The target was a lipocalin-like protein.

Target sequence: MKILPFVLVLFLFVSCHSKNDITGNWMMHQVLQSGQDVTADHNPHGDRYIIFKADSTFESGGQPFGKNTGKYSYNATEGTLFLDSDTGPEDNSHWKVTLTKDTMHWQGYGSDWADAFEIINVRE

Starting binder sequence: MEYEVFVRAVDEDDRVVASARIRARRKEDALAELRAILEEYDPAGVVVRVNGGAYQPVSPDPDEAVRTVDELLN

Structure prediction before any mutation:
Amino acid sequence: MKILPFVLVLFLFVSCHSKNDITGNWMMHQVLQSGQDVTADHNPHGDRYIIFKADSTFESGGQPFGKNTGKYSYNATEGTLFLDSDTGPEDNSHWKVTLTKDTMHWQGYGSDWADAFEIINVRE
Amino acid sequence: MEYEVFVRAVDEDDRVVASARIRARRKEDALAELRAILEEYDPAGVVVRVNGGAYQPVSPDPDEAVRTVDELLN
Repeated sequence: MKILPFVLVLFLFVSCHSKNDITGNWMMHQVLQSGQDVTADHNPHGDRYIIFKADSTFESGGQPFGKNTGKYSYNATEGTLFLDSDTGPEDNSHWKVTLTKDTMHWQGYGSDWADAFEIINVRE
Repeated sequence: MEYEVFVRAVDEDDRVVASARIRARRKEDALAELRAILEEYDPAGVVVRVNGGAYQPVSPDPDEAVRTVDELLN
């Protein structure tokens, strides 16, 4: 009776993220408000990030906003992203997303000031 | 109730150390409460939301933060 070694069954798969898949770590590269670059105010230390997890949860952090968590809904066909914040519905946000393999452009929508905001995120 | 300010204060380790909804009939009372929060927690970062607007960064210095929010409440 031969014992099948478990090492034969396990291969480490290196998978590439598809450009329709937003999961992973993203750094906030740029913020525009009404066409003006406001990145120095919104990411003064260059440390703001958002992580999208496969279980449909997100974490964001960095100064000055600090850590946030919640659930997200991403529709790759329509290019829409909804962030459902754990801190309540007043912190929820809606974004139109244009995704290339390593860059994600967010256009806010749903109100006049949301329409003014654009965020450029770069995959880390 | 006339004035509403949400304030979120963050320490140097990105932890939220204060998160408050300030509501007051008088502007001076809302500003005094904001100042008291910032003086108590001495945060590294502060964002505010005035009257249902978007969160916006403000200086964590109490004098500068109060000046900025005073202008936003006008």

All structures were computed, and each outcome came from comparing predicted interfaces rather than from measurement.

Trial 1 introduced V10T+P57S into the starting binder, the initial baseline. Binder Val10, in the first strand, lay against target Gly66, while loop residue Pro57 rested on target Asp41, His42, Pro64 and Phe65. The pair was flagged for a predicted loss of affinity and was not retained. The variant could not be placed on the target with confidence. Both substitutions put hydroxyl groups where nonpolar side chains had made contact, which may have weakened packing, but their effects were not separated.

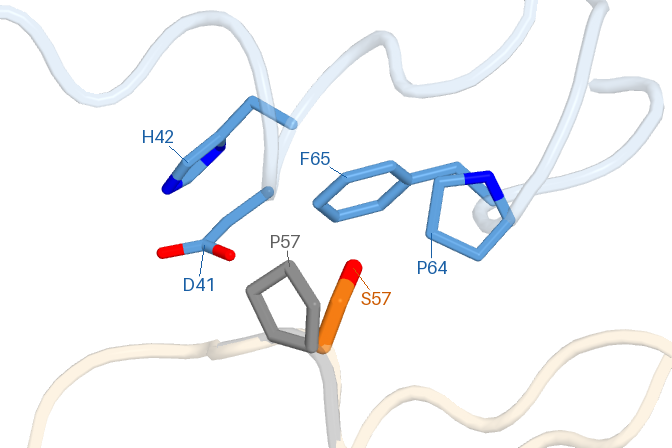
P57S overlaid on the baseline pose, with the old side chain in gray, the new one in orange, and target Asp41, His42, Pro64 and Phe65 in blue. Throughout, dashed lines are the polar contacts of just the one model drawn; the text counts only contacts that most of the models share.

Trial 2 made V46H in a binder loop, where Val46 only grazed target Pro64. The substitution was predicted to be strongly unfavorable for binding and was discarded. No reliable binding mode emerged. The marginal contact did not explain so large an effect; the bulkier, more polar histidine may have disturbed the binder's own loop.

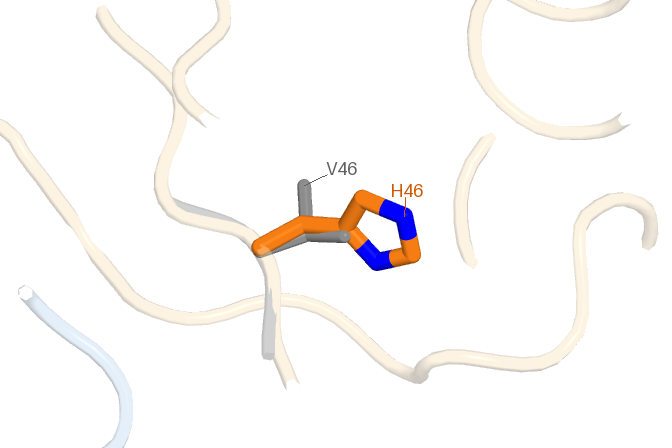
V46H overlaid on the baseline pose, with no target residue near enough to be drawn.

Trial 3 combined V10Y+R49H. Binder Val10 touched target Gly66, and Arg49, in the third strand, hydrogen-bonded to the backbone of target Glu90. With these substitutions, the binder was modelled as binding much less tightly, so the baseline stood. Its placement became uncertain. Tyrosine might have crowded the target loop around Gly66, or the shorter, mostly neutral histidine might have failed to reach Glu90.

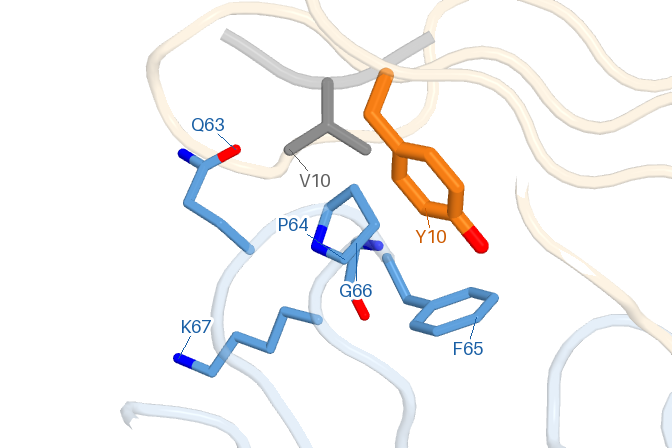
V10Y beside target Gln63, Pro64, Phe65, Gly66 and Lys67.

Trial 4 tested F6Y in the binder's first strand, where Phe6 had no consistent target contact. Binding was expected to increase relative to the baseline, and F6Y was carried forward. Tyr6 just brushed target Glu90. Its added hydroxyl plausibly suited this acidic region, although so slight a contact did not fully account for the gain.

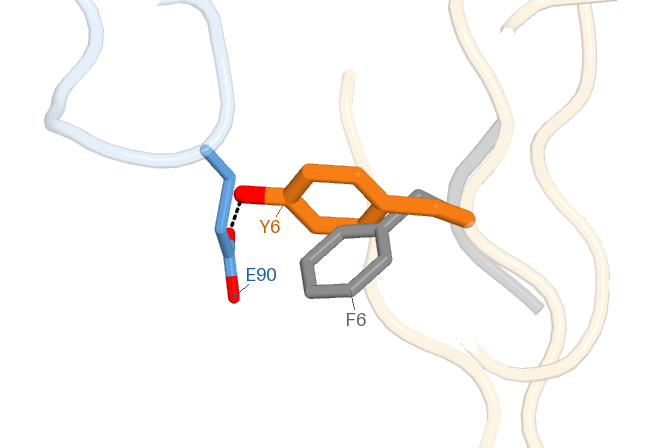
F6Y beside target Glu90.

Trial 5 altered binder loops with R15E+A44S+Y55F. Arg15 had no persistent partner on the target, Ala44 lightly touched target Gln63, and Tyr55 lay against target Phe65 and Asp91, hydrogen-bonding to the latter. The predicted verdict for binding was improvement, and all three substitutions entered the baseline. Binder Ser44 formed a hydrogen bond to Gln63, Phe55 kept the ring's packing without the hydrogen bond, and Glu15 remained unengaged. Elsewhere, binder Arg49 gained a salt bridge to target Glu90, and binder Asp14 settled against target Gly66. The new polar contacts may have outweighed the lost one, but no single substitution could be credited.

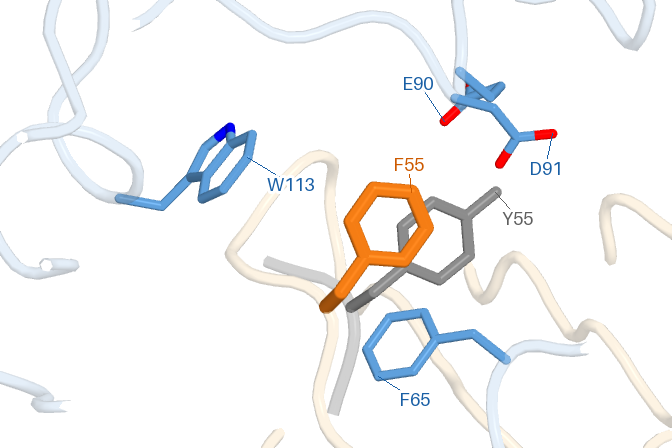
Y55F with target Phe65, Glu90, Asp91 and Trp113.

Trial 6 introduced V10Q+D14G+A54R. Binder Val10 contacted target Gly66, and loop residue Ala54 sat against target Trp113 and Phe117. Binder Asp14, also in a loop, lay against target Gly62 and Gly66 and hydrogen-bonded to Gln63 and the backbones of Gly62 and Lys67, close to the like-charged target Asp47. The combination was annotated as strongly affinity-reducing in the prediction and was dropped. No dependable complex was obtained. Removing the aspartate side chain, or fitting longer polar residues into small nonpolar sites, could each have contributed.

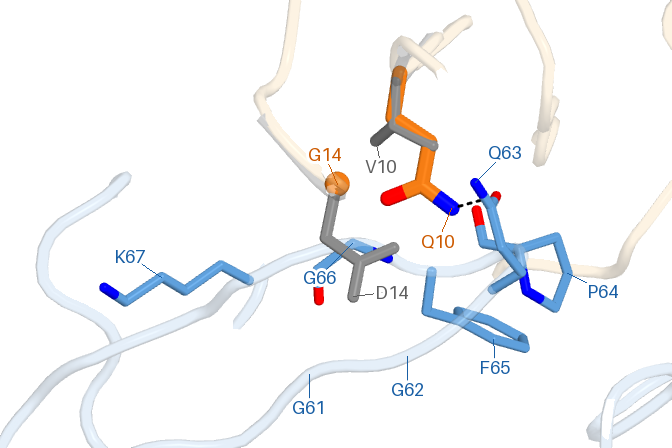
V10Q+D14G along the target segment from Gly61 to Lys67.

Trial 7 made R8K+E12D+A54V. Binder Arg8, in the first strand, hydrogen-bonded to the backbones of target Phe65 and Lys67 and formed a salt bridge with target Asp91. In the binder loops, Glu12 grazed target Gln63 and Ala54 touched target Trp113 and Phe117. The prediction flagged a large affinity loss, leaving the baseline unchanged. Lys8 kept the salt bridge but not the backbone bonds, Asp12 still grazed Gln63, and Val54 touched only Trp113. Binder Ser44 also lost its bond to Gln63, and binder Asp14 its packing against target Gly66, although binder Glu4 no longer lay near the like-charged target Glu90. Lysine probably could not reproduce arginine's spread of hydrogen-bond donors, though its contribution was not isolated.

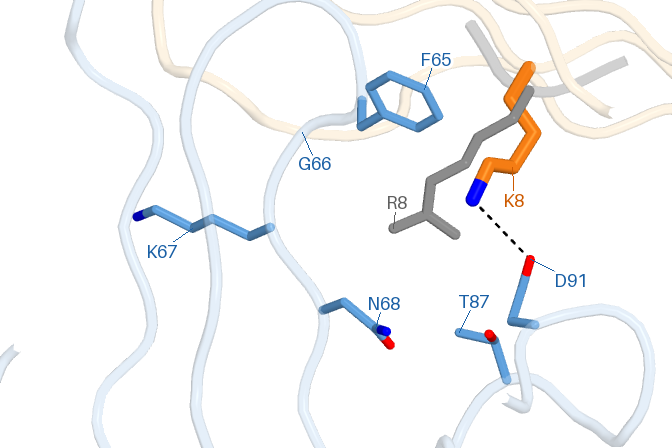
R8K with target Phe65, Gly66, Lys67, Asn68, Thr87 and Asp91.

Trial 8 paired V10P+E12A, replacing the binder valine against target Gly66 and the glutamate that skimmed target Gln63. The pair was computed to be strongly favorable for binding and joined the baseline. Pro10 nestled against target Gln63, Pro64, Phe65 and Gly66, whereas Ala12 made no lasting contact. Binder Arg8 gained packing against Phe65, and the backbone of binder Gly52 bonded to target Trp113. Binder Asp14 added a bond to the target Lys67 backbone and was no longer close to target Asp47. The compact proline ring seemed to fit the target loop and seat its neighbors better, although removing the glutamate may also have helped.

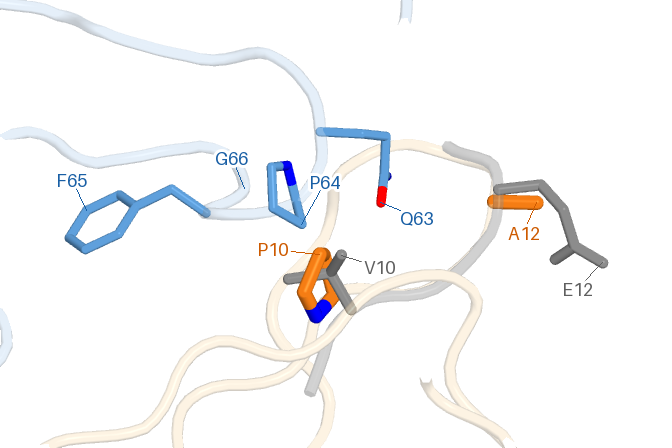
V10P+E12A with target Gln63, Pro64, Phe65 and Gly66.

Trial 9 tested P57D at the binder proline resting on target Asp41, His42 and Pro64. With this substitution, the binder was predicted to hold the target far less tightly, and Pro57 was kept. The variant had no well-defined position on the target. Aspartate probably sacrificed the ring's packing and rigidity while bringing a negative charge toward Asp41.

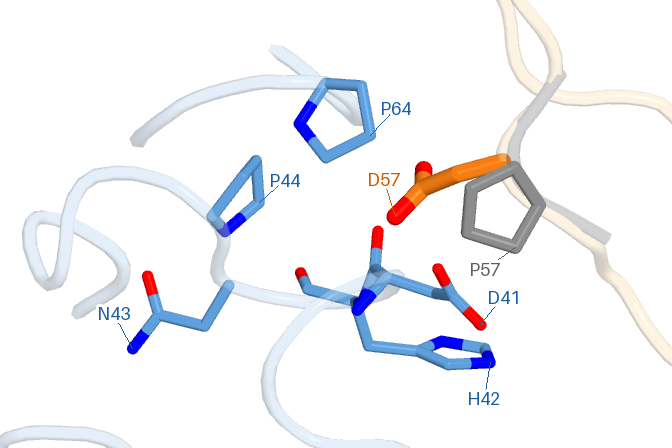
P57D overlaid on the baseline pose, with target Asp41, His42, Asn43, Pro44 and Pro64.

Trial 10 introduced G53D+F55Y into a binder loop. Gly53 lightly touched target Trp113, and Phe55 lay against target Phe65 and Asp91. Binding was expected to decrease relative to the baseline, so neither substitution was adopted. Asp53 remained in marginal contact with Trp113. Tyr55 recovered its hydrogen bond to Asp91, but binder Tyr6 lost the bond it had by then formed to that residue, and both Tyr6 and Arg8 lost packing against it. The two tyrosines may have competed for the carboxylate, although a cost from replacing the flexible glycine could not be excluded.

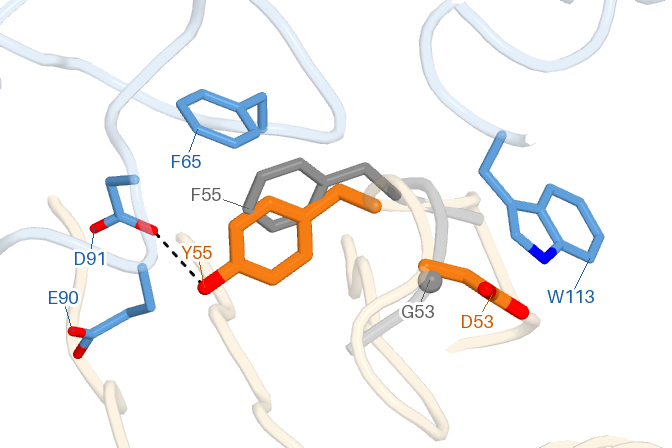
G53D+F55Y with target Phe65, Glu90, Asp91 and Trp113.

Trial 11 combined R8G+S44F. Binder Arg8 hydrogen-bonded to target Thr87 and the Phe65 and Lys67 backbones, lay against Phe65 and Asp91, and paired with the charge of Asp91. Binder Ser44 bonded to target Gln63. The computed verdict was severe impairment of binding, and the pair was set aside. No trustworthy arrangement was found. Glycine offered no side chain to link these target regions, and phenylalanine lacked serine's hydroxyl, so both sites probably suffered.

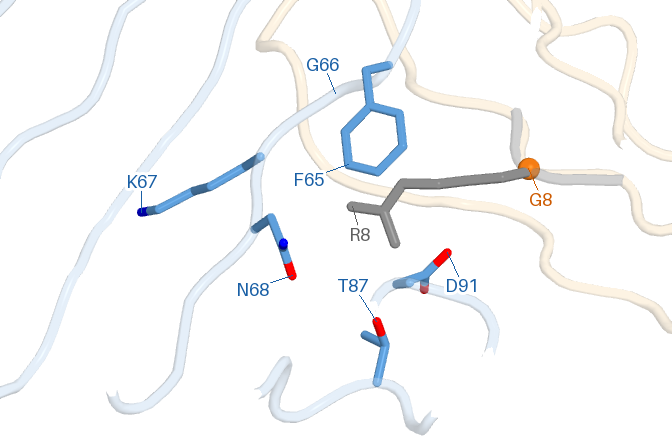
R8G overlaid on the baseline pose, with target residues including Phe65, Lys67, Thr87 and Asp91.

Trial 12 made R8F alone, replacing the same binder arginine between the target's Phe65 loop and Asp91. It was classed as strongly affinity-reducing in the prediction and was rejected. The complex again could not be modelled confidently. Together with the lysine and glycine variants, this suggested that the site needed both positive charge and branched hydrogen bonding, which bulk could not replace.

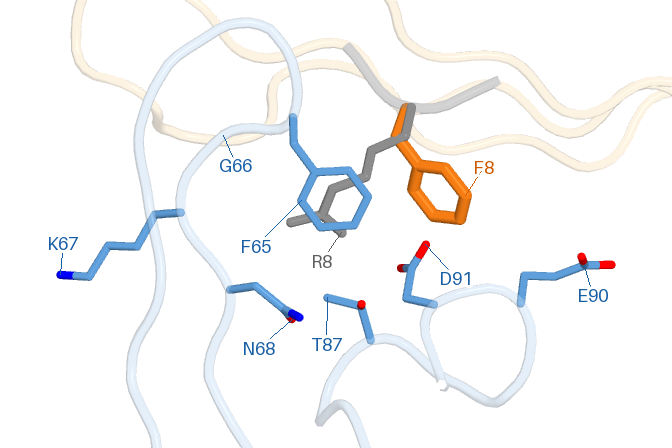
R8F overlaid on the baseline pose, with target residues including Phe65, Lys67, Thr87, Glu90 and Asp91.

Trial 13 introduced Y6L+P10L+D14G. Binder Tyr6 contacted target Glu90 and Asp91 and hydrogen-bonded to the latter, Pro10 lay along target Gln63 to Gly66, and Asp14 bonded to target Gly62, Gln63 and Lys67. A large predicted affinity loss was flagged, and the baseline was retained. The binding orientation was unresolved. Loss of the hydroxyl, the compact ring or the carboxylate could each have been responsible.

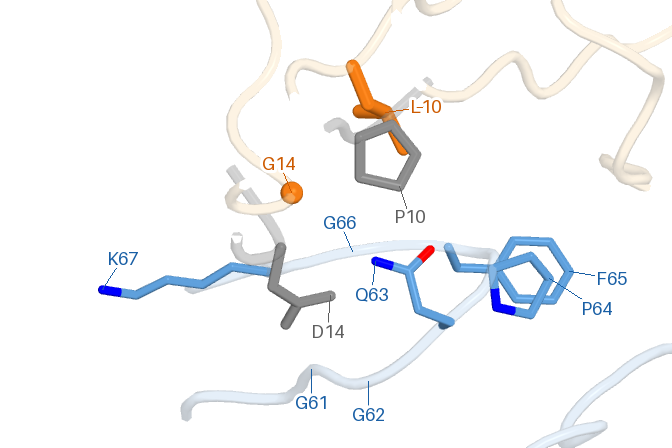
P10L+D14G along the target segment from Gly61 to Lys67.

Trial 14 tested D14W, replacing the binder aspartate that bonded to target Gly62, Gln63 and Lys67 and lay against Gly62 and Gly66. The substitution was predicted to be highly unfavorable for binding and was not kept. Trp14 touched Gln63 and Gly66 but retained only the backbone-to-backbone hydrogen bond with Lys67. Binder Glu15 gained a salt bridge to Lys67, while binder Pro10 lost packing against target Gln63 and Pro64, and binder Arg8 against target Asp91. The large indole apparently could not replace the carboxylate's hydrogen bonds and loosened the surrounding fit.

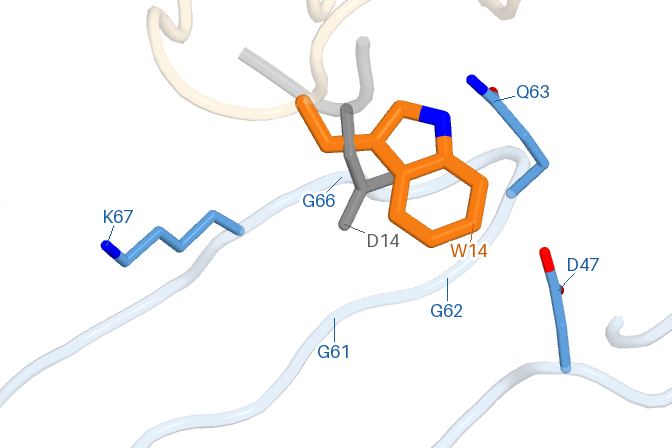
D14W with target Asp47, Gly61, Gly62, Gln63, Gly66 and Lys67.

Trial 15 paired D14G+G45F, changing the same hydrogen-bonding aspartate and a binder loop glycine that grazed target Gln63 and Pro64. With both in place, the modelled binder bound less tightly, and the baseline stood. Gly14 kept only the backbone bond with target Lys67, while Phe45 lay against target His45, Gln63 and Pro64. Binder Pro10 lost its packing against target Phe65, and binder Ser44 its bond to Gln63. The added aromatic contact may have partly offset the missing aspartate, since the decline was smaller than in the other D14G combinations, although those carried different substitutions.

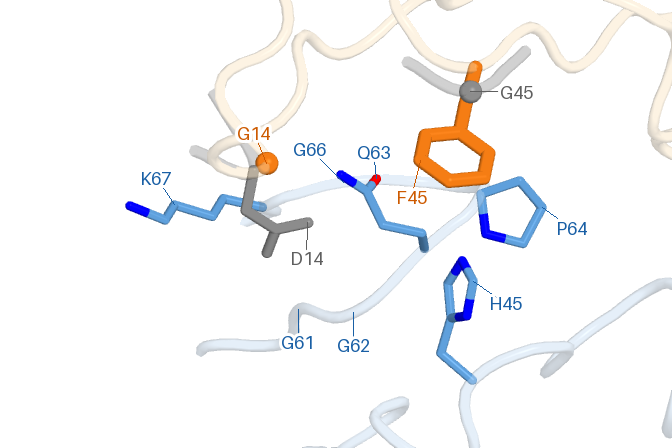
D14G+G45F with target residues including His45, Gly62, Gln63, Pro64 and Lys67.

Trial 16 made R21K+A54E+F55L. Binder Arg21, in the second strand, lay against target Glu90 in a salt bridge; Ala54 touched target Trp113, and Phe55 contacted target Phe65 and Asp91. Binding was expected to fall sharply relative to the baseline, and the set was discarded. No reliable placement resulted. Shorter reach at position 21, a charge beside the tryptophan and loss of the flat aromatic ring were all plausible causes.

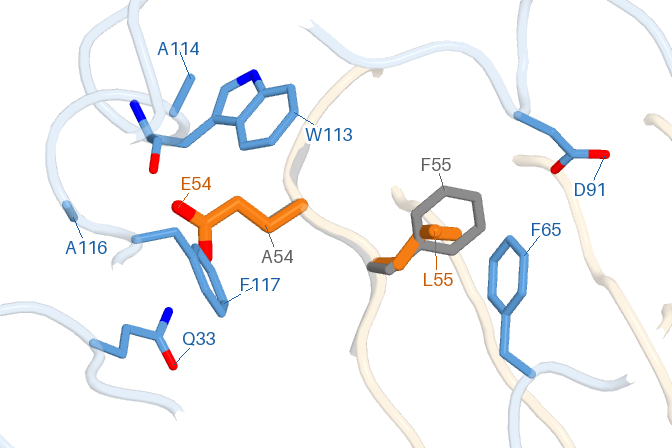
A54E+F55L overlaid on the baseline pose, with target residues including Phe65, Asp91, Trp113 and Phe117.

Trial 17 combined G45W+P57H. Binder Gly45 skimmed target Gln63 and Pro64, and Pro57 rested on target Asp41, His42 and Pro64. The predicted verdict was a large impairment of binding, and neither substitution was carried forward. The complex was poorly defined. Two larger rings may have crowded Pro64, although the declines with serine and aspartate at position 57 also pointed to loss of the proline itself.

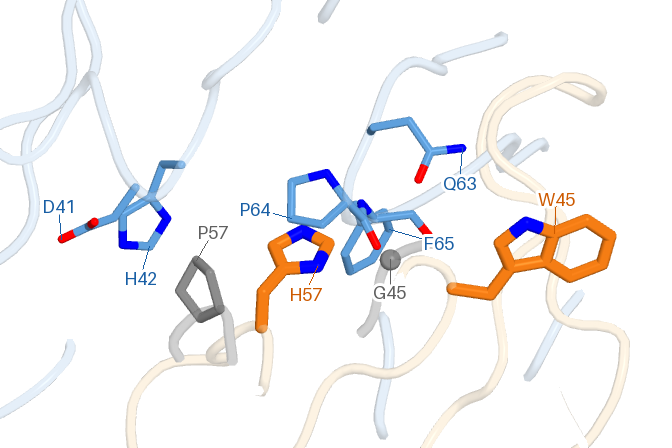
G45W+P57H overlaid on the baseline pose, with target Asp41, His42, Gln63, Pro64 and Phe65.

The best design overall was the baseline established in trial 8, carrying F6Y+V10P+E12A+R15E+A44S+Y55F. It was predicted to bind far better than the starting binder, and its interface was modelled with confidence.

Final binder sequence: MEYEVYVRAPDADDEVVASARIRARRKEDALAELRAILEEYDPSGVVVRVNGGAFQPVSPDPDEAVRTVDELLN

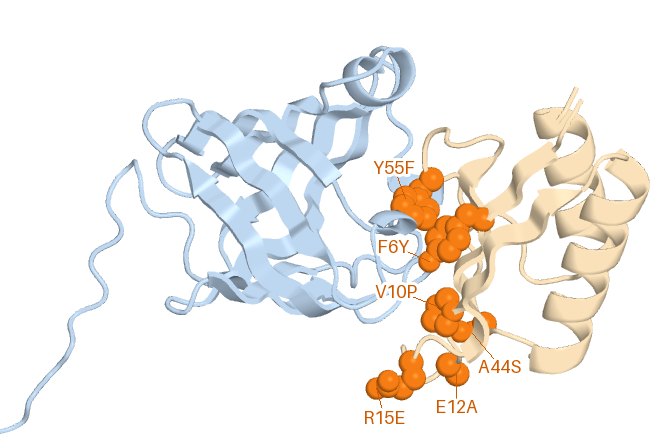
The whole final complex, with the target in pale blue, the binder in pale orange, and side chains differing from the start as orange spheres.

Overall, the predictions favored a binder that fitted closely against the target's Gly62 to Lys67 loop while offering positive charges and hydrogen-bond donors to target Glu90 and Asp91. Single substitutions gave the clearest support for four binder residues: Arg8, linking that loop's backbone to Asp91; Asp14, a short hydrogen-bond acceptor against the loop; Pro57, a rigid ring on target Asp41, His42 and Pro64; and Tyr6, an aromatic donor at the acidic patch.

Combined substitutions supported, less directly, a compact proline at binder position 10, a small hydroxyl at 44 for target Gln63, alanine at 54 beside target Trp113, and phenylalanine at 55 against target Phe65. The modelled interface also used binder Arg21 and Arg49 for salt bridges to target Glu90, binder Val47 for nonpolar contact with target Pro64 and Phe65, and the backbones of binder Asp11 and Gly52 for bonds to target Gln63 and Trp113, respectively.

The predictions disfavored replacing binder Arg8, Asp14 or Pro57, and placing histidine at position 46. In combinations, they also disfavored larger or polar residues at 10, aromatics at 45, and larger or charged residues at 54. Added contacts were not favored when they came at the expense of the existing hydrogen bonds and close packing around the target loop and Asp91.